# Shaping an antibody interface against bacterial thioredoxin

The starting design is an antibody Fv, a pair of heavy and light variable domains, seated over the active-site region of bacterial thioredoxin. Every structure and every change in binding described here is a computer prediction, not a measurement.

Target sequence: MAAQITDATFEASVLKSAIPVLIDFWAPWCGPCRAMGPVIDELAAEYEGKVLIVKMNVDDNPATPSKYGIRAIPTLILFKNGEVVEQVTGAVSKSSIKDMIAQKALG

Starting design: VH: QVQLQQPGAELVKPGASVKLSCKASGYTSTEYEMHWVKQRPGRGLEWIGRIIPETGKAKYNEKFKSKATLTVDKPSSTAYMQLSSLTSEDSAVYYCARAEFDDDGGMRYWGQGTTLTVSS VL: QAVVTQESALTTSPGETVTLTCRSSTGDGADVNYANWVQEKPDHLFTGLIGGATNRLPGVPARFSGSLIGDKAALTITGAQTEDEAIYFCALRLIGPVVFGGGTKLTVL

In silico complex, binder last:
């Protein structure tokens, strides 16, 4: 299962990560977010050691979404070397996420 | 079908606290939010906050963080909102509204409201 | 914080189609992606109609539908009935708060 991160752990887990990080911003009242959750969990296992794939609940962690201008969920942000390299708003397929990772994180 | 039962009225003095109740009947799911909403004449609706009964986690409108405290008693299916340090600005109708997660946050069920009067 | 704007009043007739809109002051269409719609009838009788901008809630008549049109959420009543005369509130679920619009008074003559 993909780990949950918080506003407090964001810098250490994401900005200072030695590998790329994909963050799924979600909330329990968001149906598309809940549907995408299992896809994110599968990807976290598939990319173990290559891309850190994590989730952040925006209801409990308002600071990070505000910092990155997130106004809609689900939103995926891909970080590499502490910088945003891709941001996708809305539910997307597993294959689209894999293509994004290949092109923007591992390519 | 869920019904939310609220007392019709509360009369309290300035400076006091009051604990408003919202009792759910006809349903036992814990995958929902209970919201609290303030209505004053000519002022529309103001969101106070919500609590998730399963986790006990509450989230508040910043305007109400020092005024309202949300709790739930799961065995009785009753949500509570305590309002502290009451002033005349707190006189209003207060609603509980239930939003199921599967309804994408839609506030499907509403109580009929409690009219709170803060008066000397 | 965003202000939610709705038409203050609309008038329709039985059998007509009417559309109510809901917009964020930021102009960002993402703000309305999880709008919900609530009906208030006389004596504080509130009922939820739509969640997640488009999801008609159980038990709500099929004539009510929610949609997204540009940067707005919309509530459409197809074949309005006299019983639909009410105030309709949009509530936006933002990152952070829930924000209500001022409500649209719908008159059905």
């Amino acid at each position: 299962m993909a780990a949950q991160i918080t506003d407090a752990t964001f810098e250490a887990s994401v900005l200072k990560s030695a590998i790329p990080v994909l963050i799924d911003f979600w909330a329990p009242w968001c149906g598309p977010c809940r549907a995408m959750g299992p896809v994110i969990d599968e990807l976290a296992a598939e990319y173990e050691g290559k891309v850190l794939i994590v989730k952040m609940n925006v209801d409990d962690n308002p600071a990070t979404p505000s910092k990155y201008g997130i106004r809609a969920i689900p939103t995926l942000i891909l970080f590499k070397n502490g910088e945003v390299v891709e941001q996708v708003t809305g539910a997307v397929s597993k294959s689209s996420i894999k293509d994004m990772i290949a092109q923007k994180a591992l390519g | 079908q869920v019904q939310l039962q609220q007392p019709g009225a509360e009369l309290v003095k300035p400076g006091a606290s009051v604990k408003l109740s919202c009792k759910a009947s006809g349903y036992t799911s814990t995958e929902y939010e209970m919201h609290w909403v303030k209505q004053r004449p000519g002022r529309g609706l103001e969101w106070i906050g919500r609590i998730i009964p399963e986790t006990g986690k509450a989230k508040y409108n910043e305007k109400f963080k020092s005024k309202a405290t949300l709790t739930v008693d799961k065995p009785s299916s009753t949500a509570y909102m305590q309002l502290s340090s009451l002033t005349s600005e707190d006189s209003a109708v207060y609603y509980c509204a239930r939003a199921e997660f599967d309804d994408d946050g839609g506030m499907r069920y509403w109580g009929q409201g409690t009219t709170l009067t803060v008066s000397s | 914080q965003a202000v939610v704007t709705q038409e203050s009043a609309l008038t329709t007739s039985p059998g007509e189609t009417v559309t109510l809109t809901c917009r964020s002051s930021t102009g960002d269409g993402a703000d309305v992606n999880y709008a919900n719609w609530v009906q208030e009838k006389p004596d504080h009788l509130f009922t939820g109609l739509i969640g997640g901008a488009t999801n008609r809630l159980p038990g709500v008549p099929a004539r009510f539908s929610g949609s997204l049109i540009g940067d707005k959420a919309a509530l459409t009543i197809t074949g309005a009935q006299t019983e639909d005369e009410a105030i309709y509130f949009c509530a936006l679920r933002l990152i952070g708060p829930v924000v209500f619009g001022g409500g649209t008074k719908l008159t059905v003559l």

Residues are numbered sequentially along each chain, not by an antibody numbering scheme. Binder residues are labelled heavy or light, and all others belong to the target.

At the centre of the site is the target's Trp29, touched by heavy Glu33, light Tyr34 and light Arg93. Light Tyr34 also lies against Cys30 and Pro32 and hydrogen-bonds to the backbone of Ile73. Heavy Phe101 rests on Pro28, heavy Asp104 bonds to the backbone of Gly31, and light Ile95 meets Val58, Arg71 and Ile73.

Salt bridges surround this centre. Heavy Arg50 and heavy Lys59 pair with Asp59, heavy Lys57 with Asp60, and heavy Asp102 with Arg34, while light Asp28 and light Asp31 share Arg71. Each mutant is built from and compared with the best design so far, called the working design.

## The charged rim and its neighbours

Against the working design, heavy D102Y + light D31E is predicted to give a poorer binder. Light Glu31 preserves the salt bridge to Arg71, but heavy Tyr102 only grazes Arg34, where aspartate made an ion pair. That lost pairing is the likelier cost, although the mutations are not tested separately.

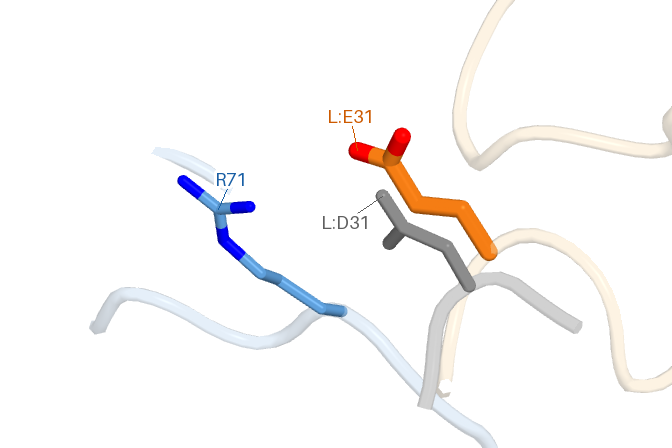
Light D31E beside Arg71, with the old side chain gray, the new one orange and target residues blue, as in all the close-ups. Here and below, any dashes link polar atoms that lie close in one sampled model; a bond that most other predictions lack is treated as absent in the text.

Given heavy E33L + light I95V, the binder is expected to bind worse. Heavy Leu33 still touches Trp29 and removes a negative charge near Asp59, which might seem helpful. However, the shorter light Val95 gives up Val58 and Ile73 for Ile70, Ala72 and a backbone hydrogen bond with Arg71, and light Tyr34 leaves Trp29. The lost hydrophobic packing may outweigh the relief of repulsion.

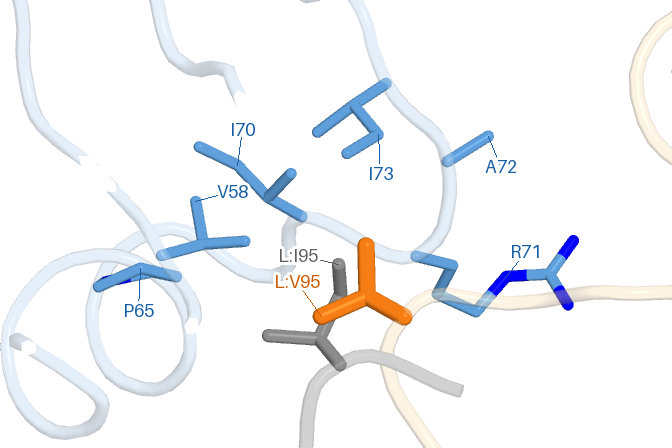
Light I95V with target Val58, Pro65 and Ile70 through Ile73.

The predicted affinity of heavy G105D + light D31H comes out far behind. Heavy Asp105 puts a carboxylate against Trp29, which glycine only brushed, and light His31 abandons the salt bridge to Arg71. Light Ile95 also slips off Ile73. Crowding a charge against an aromatic ring and breaking an ion pair are both plausible penalties.

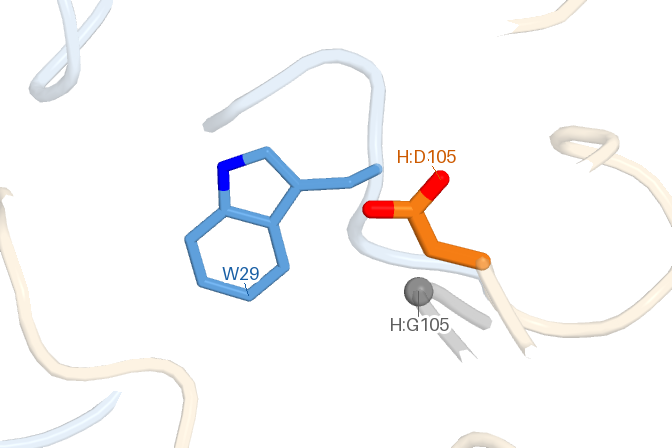
Heavy G105D beside target Trp29.

The mutant heavy P53A + light V32E underperforms the working design in the prediction. Neither position holds a steady target contact before or after, so any effect is presumably indirect. Among the surrounding shifts, light Tyr34 loses Cys30 and Pro32, and light Ile95 loses Ile73. The starting design remains the working design.

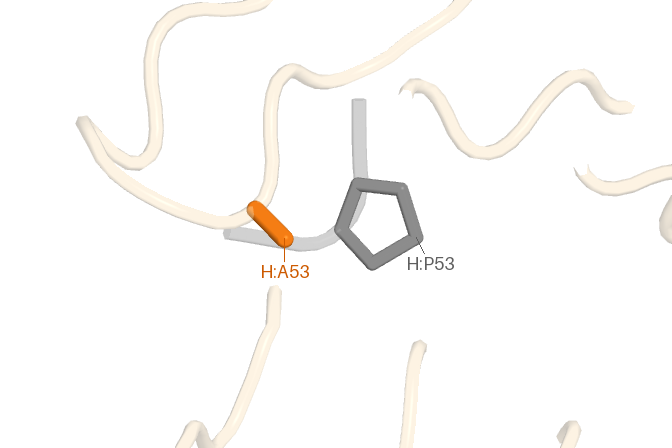
Heavy P53A, with no target residue near enough to draw.

## The active-site loop

Swap in heavy F101N + light Y34N + light V98T and the modelled binder ends up stronger. Heavy Asn101 stays on Pro28, and its backbone now bonds to Arg34. Light Asn34 releases Pro32 but keeps Trp29, Cys30 and the hydrogen bond to the Ile73 backbone, while light Thr98 lies away from the target.

Nearby, heavy Gly105 gains a backbone hydrogen bond with Trp29, and light Ala30 reaches Thr89. Smaller side chains may let the loops settle closer, though no single mutation can take the credit. This mutant becomes the working design.

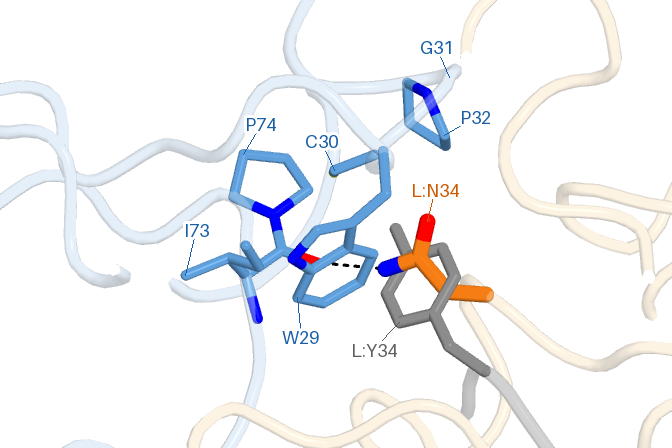
Light Y34N with target Trp29 through Pro32, Ile73 and Pro74.

Heavy E33W + heavy N101V is predicted to leave a far poorer binder, with no reliable placement on the target. The original residues contact Trp29 and Pro28, respectively. A bulky indole and a branched valine may fit badly around this loop, but there are no trustworthy new contacts to confirm it.

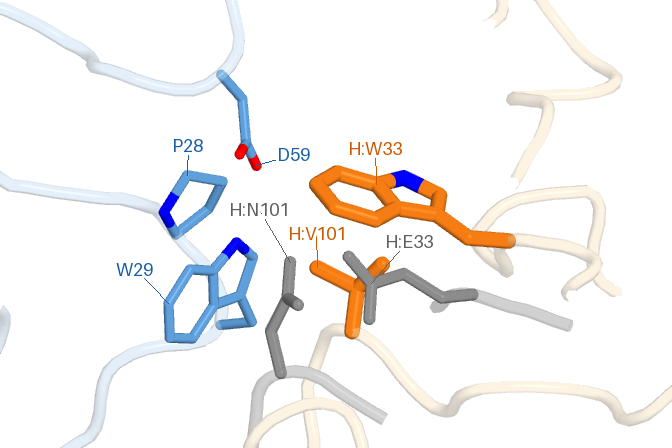
Heavy E33W and heavy N101V with target Pro28, Trp29 and Asp59.

With light N34S + light R93S, the binder is expected to bind much worse, and its position again becomes uncertain. Both original side chains lie against Trp29, and light Asn34 also bonds to Ile73. Serine is probably too short to maintain this arrangement at one or both positions.

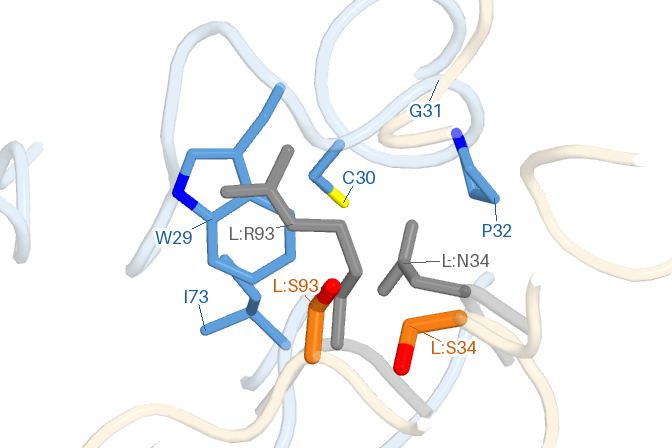
Light N34S and light R93S with target Trp29 through Pro32 and Ile73.

In computed affinity, heavy N101F + light N34Y falls behind the working design. This mutant restores both original aromatic residues while keeping light Thr98. Light Tyr34 regains Pro32 but lacks the bond to Ile73, and the links from heavy Gly105 to Trp29 and light Ala30 to Thr89 disappear. Heavy Phe101 keeps both contacts that asparagine made. The earlier gain therefore seems to need at least one of the two asparagines.

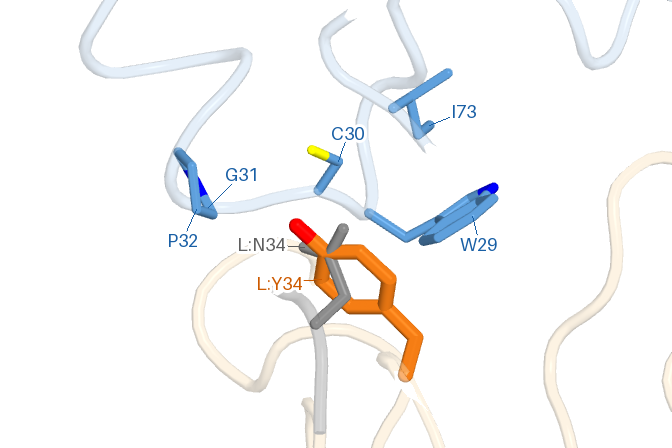
Light N34Y with target Trp29 through Pro32 and Ile73.

## The flanks of Trp29

The pair heavy R50I + heavy G105P is predicted to underperform by a wide margin. Heavy Ile50 cannot replace arginine's salt bridge to Asp59 and only skims Trp29. Heavy Pro105 touches Pro32, but the backbone bond with Trp29 is gone, consistent with proline having no amide hydrogen to donate. Heavy Asn101 also leaves Pro28, and heavy Asp104 leaves Gly31.

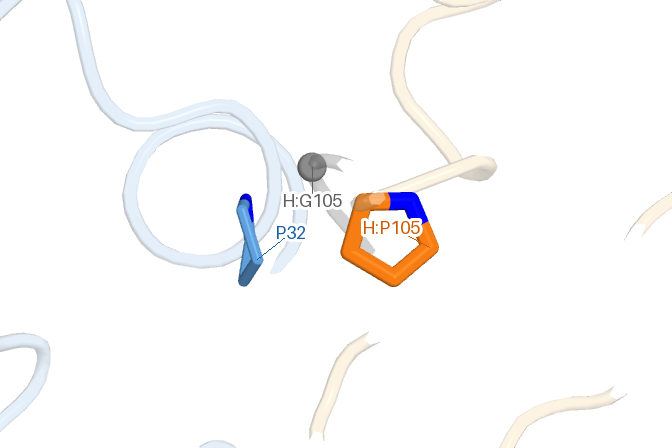
Heavy G105P near target Pro32, with the old binder laid onto the new pose.

Introduce heavy D104K + light I95W and predicted binding becomes far weaker, with no dependable docking arrangement. In the working design, light Ile95 nestles against Val58 and Ile70 through Ile73, a space that tryptophan probably overfills. Heavy Lys104 also reverses a charge beside Gly31, not far from the positive Arg34.

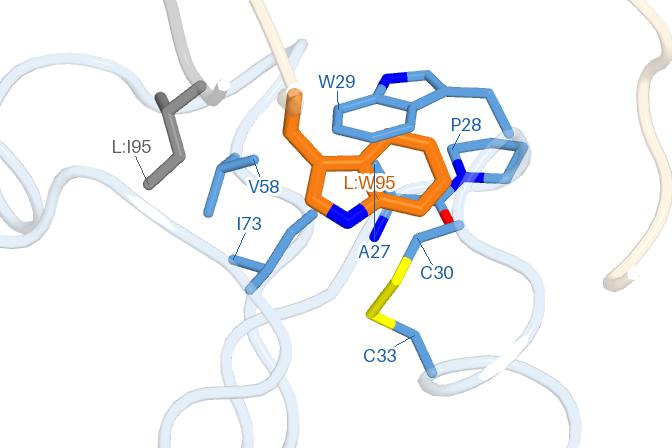
Light I95W laid onto the earlier design's pose, with target residues including Trp29, Val58 and Ile73.

Relative to the working design, heavy K57Y + light D31L + light R93I is predicted to make a much poorer binder. No credible complex emerges. The mutations remove the lysine paired with Asp60, the arginine lying against Trp29, and an aspartate that here only brushes Ala72. Hydrophobic replacements appear to suit this polar surround badly, though their separate effects are unknown.

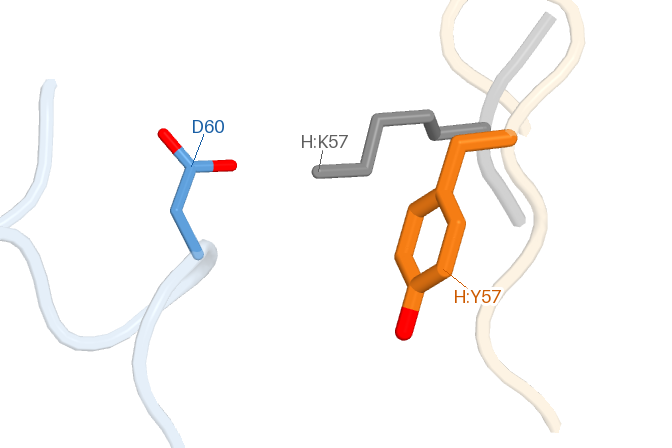
Heavy K57Y laid onto the earlier design's pose, beside target Asp60.

## Heavy CDR3 and its light-chain partners

Given heavy M34E + heavy N101Y, the binder is predicted to bind better. Heavy Tyr101 gives up the backbone bond to Arg34 but spans both Pro28 and Trp29, ring-shaped surfaces that suit an aromatic partner. Heavy position 34 makes no steady target contact with either residue. The broader packing is the visible explanation, although an indirect contribution from the glutamate cannot be excluded. Both mutations enter the working design.

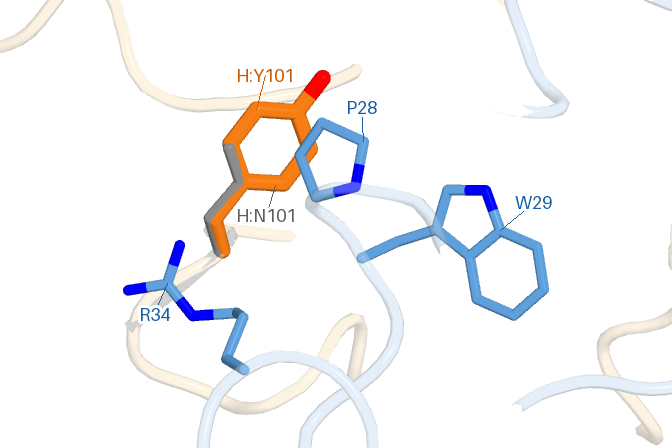
Heavy N101Y with target Pro28, Trp29 and Arg34.

The modelled affinity of heavy Y101F + heavy M107F + light N55I comes out lower. Heavy Phe101 covers Pro28 and Trp29 just as tyrosine does, and the other two positions stay clear of the target. Light Thr26 loses a contact that it makes with Arg71 in the working design. These small differences do not clearly explain the decline, so it cannot be assigned to the missing hydroxyl.

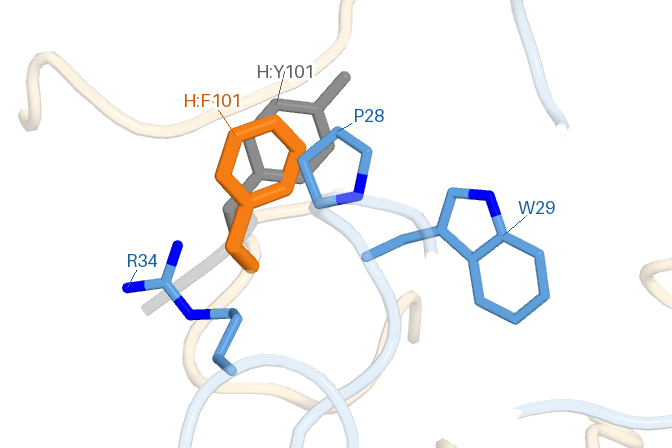
Heavy Y101F with target Pro28, Trp29 and Arg34.

The combination heavy Y101F + heavy D104N + light N34Y is computed to underperform the working design. Heavy Asn104 bonds to Arg34 and the Gly31 backbone, and light Tyr34 adds Pro32 while keeping its bond to Ile73. Yet heavy Phe101 trades Trp29 for a backbone bond to Arg34, and the backbone bonds from heavy Gly105 to Trp29 and light Ile95 to Arg71 vanish. New side-chain contacts may be a poor exchange for a close backbone fit.

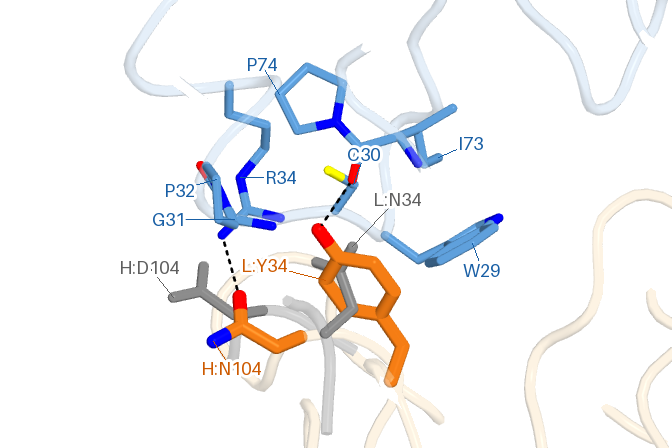
Light N34Y and heavy D104N with target residues including Trp29, Gly31, Arg34 and Ile73.

Swap in heavy D104E + light D31S and the binder is predicted to end up weaker. Heavy Glu104 rests on Gly31 as aspartate does. Light Asp31 forms a salt bridge with Arg71 in the current working design, whereas serine merely grazes Ala72. Light Thr26 loses Arg71 too, as does the backbone bond from light Ile95, suggesting that the aspartate helps organize this corner.

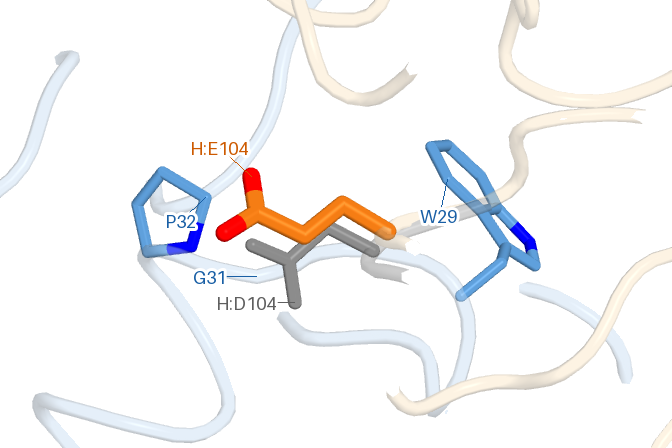
Heavy D104E with target Trp29, Gly31 and Pro32.

Against the working design, heavy D104S + light P97H is predicted to give a better binder. Heavy Ser104 makes only glancing contact with Trp29 and Gly31, and light position 97 has no steady contact before or after. Heavy Lys59 trades its salt bridge with Asp59 for a hydrogen bond to that residue's backbone. A small, neutral residue may be easier to accommodate beside Gly31, but the contacts do not establish the cause. Both mutations are carried forward.

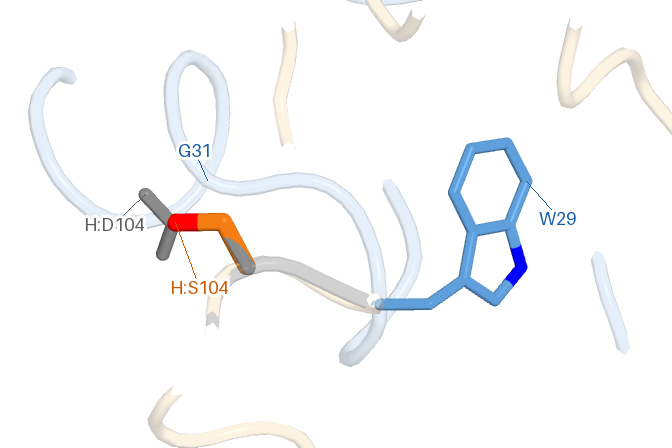
Heavy D104S with target Trp29 and Gly31.

## Around Ile73 and Trp29

With light N33H + light N34P, the binder is expected to bind far worse. Light His33 retains only faint contact with Thr89 and Gly90, where asparagine also brushed Pro32 and Ile73. Light Pro34 loses Trp29, Cys30 and the bond to the Ile73 backbone, and only skims Ala72. Proline has no hydrogen-bond donor and restricts the loop, making it the likelier source of the loss.

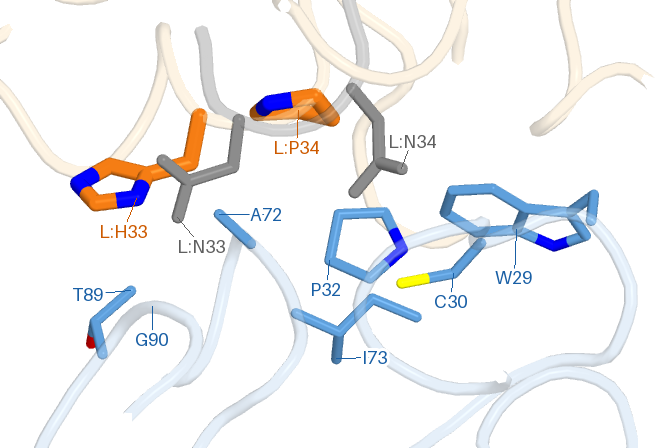
Light N34P and light N33H with target residues including Trp29, Cys30, Ile73 and Thr89.

The predicted affinity of heavy E33K + heavy Y101F + light L94I falls far behind, and the binder cannot be placed with confidence. Lysine might be expected to attract Asp59, but it would also add positive charge near heavy Arg50. The other mutations alter the ring on Pro28 and Trp29 and a leucine that makes only fleeting target contacts. Without a reliable structure, the cause remains open.

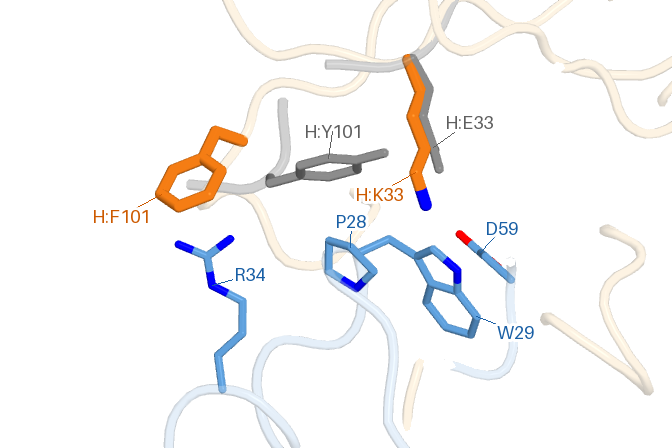
Heavy Y101F and heavy E33K laid onto the earlier design's pose, with target Pro28, Trp29, Arg34 and Asp59.

## What the target wants from a binder

The best design overall carries heavy M34E + F101Y + D104S and light Y34N + P97H + V98T. It is predicted to bind far better than the starting design, with a confidently modelled interface.

Final design: VH: QVQLQQPGAELVKPGASVKLSCKASGYTSTEYEEHWVKQRPGRGLEWIGRIIPETGKAKYNEKFKSKATLTVDKPSSTAYMQLSSLTSEDSAVYYCARAEYDDSGGMRYWGQGTTLTVSS VL: QAVVTQESALTTSPGETVTLTCRSSTGDGADVNNANWVQEKPDHLFTGLIGGATNRLPGVPARFSGSLIGDKAALTITGAQTEDEAIYFCALRLIGHTVFGGGTKLTVL

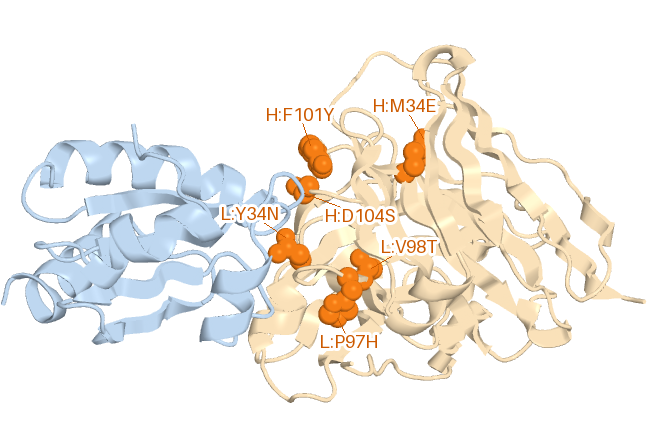
The whole final complex, with the target pale blue, the binder pale orange and side chains that differ from the start as orange spheres.

The predictions favor a close fit around Trp29. Heavy Tyr101 spreads a ring over Pro28 and Trp29, heavy Gly105 allows a backbone hydrogen bond, and a small neutral serine is well accommodated at heavy 104. Light Asn34 supplies a compact polar side chain that reaches the Ile73 backbone, while light Ile95 provides a medium-sized hydrophobe for Val58, Ile70 and Ile73. Heavy Glu33 and light Arg93 are best retained against Trp29, despite the glutamate's proximity to Asp59.

Around the rim, the predictions favor complementary charges: heavy Arg50 and heavy Lys57 for Asp59 and Asp60, heavy Asp102 for Arg34, and light Asp28 and light Asp31 for Arg71. They disfavor combinations that remove these ion pairs, put proline at light 34 or heavy 105, or put tryptophan at heavy 33 or light 95. Because every mutant changes several residues, these preferences are inferences from combinations, and they are least certain at heavy 34, light 97 and light 98, which make no steady contact with the target.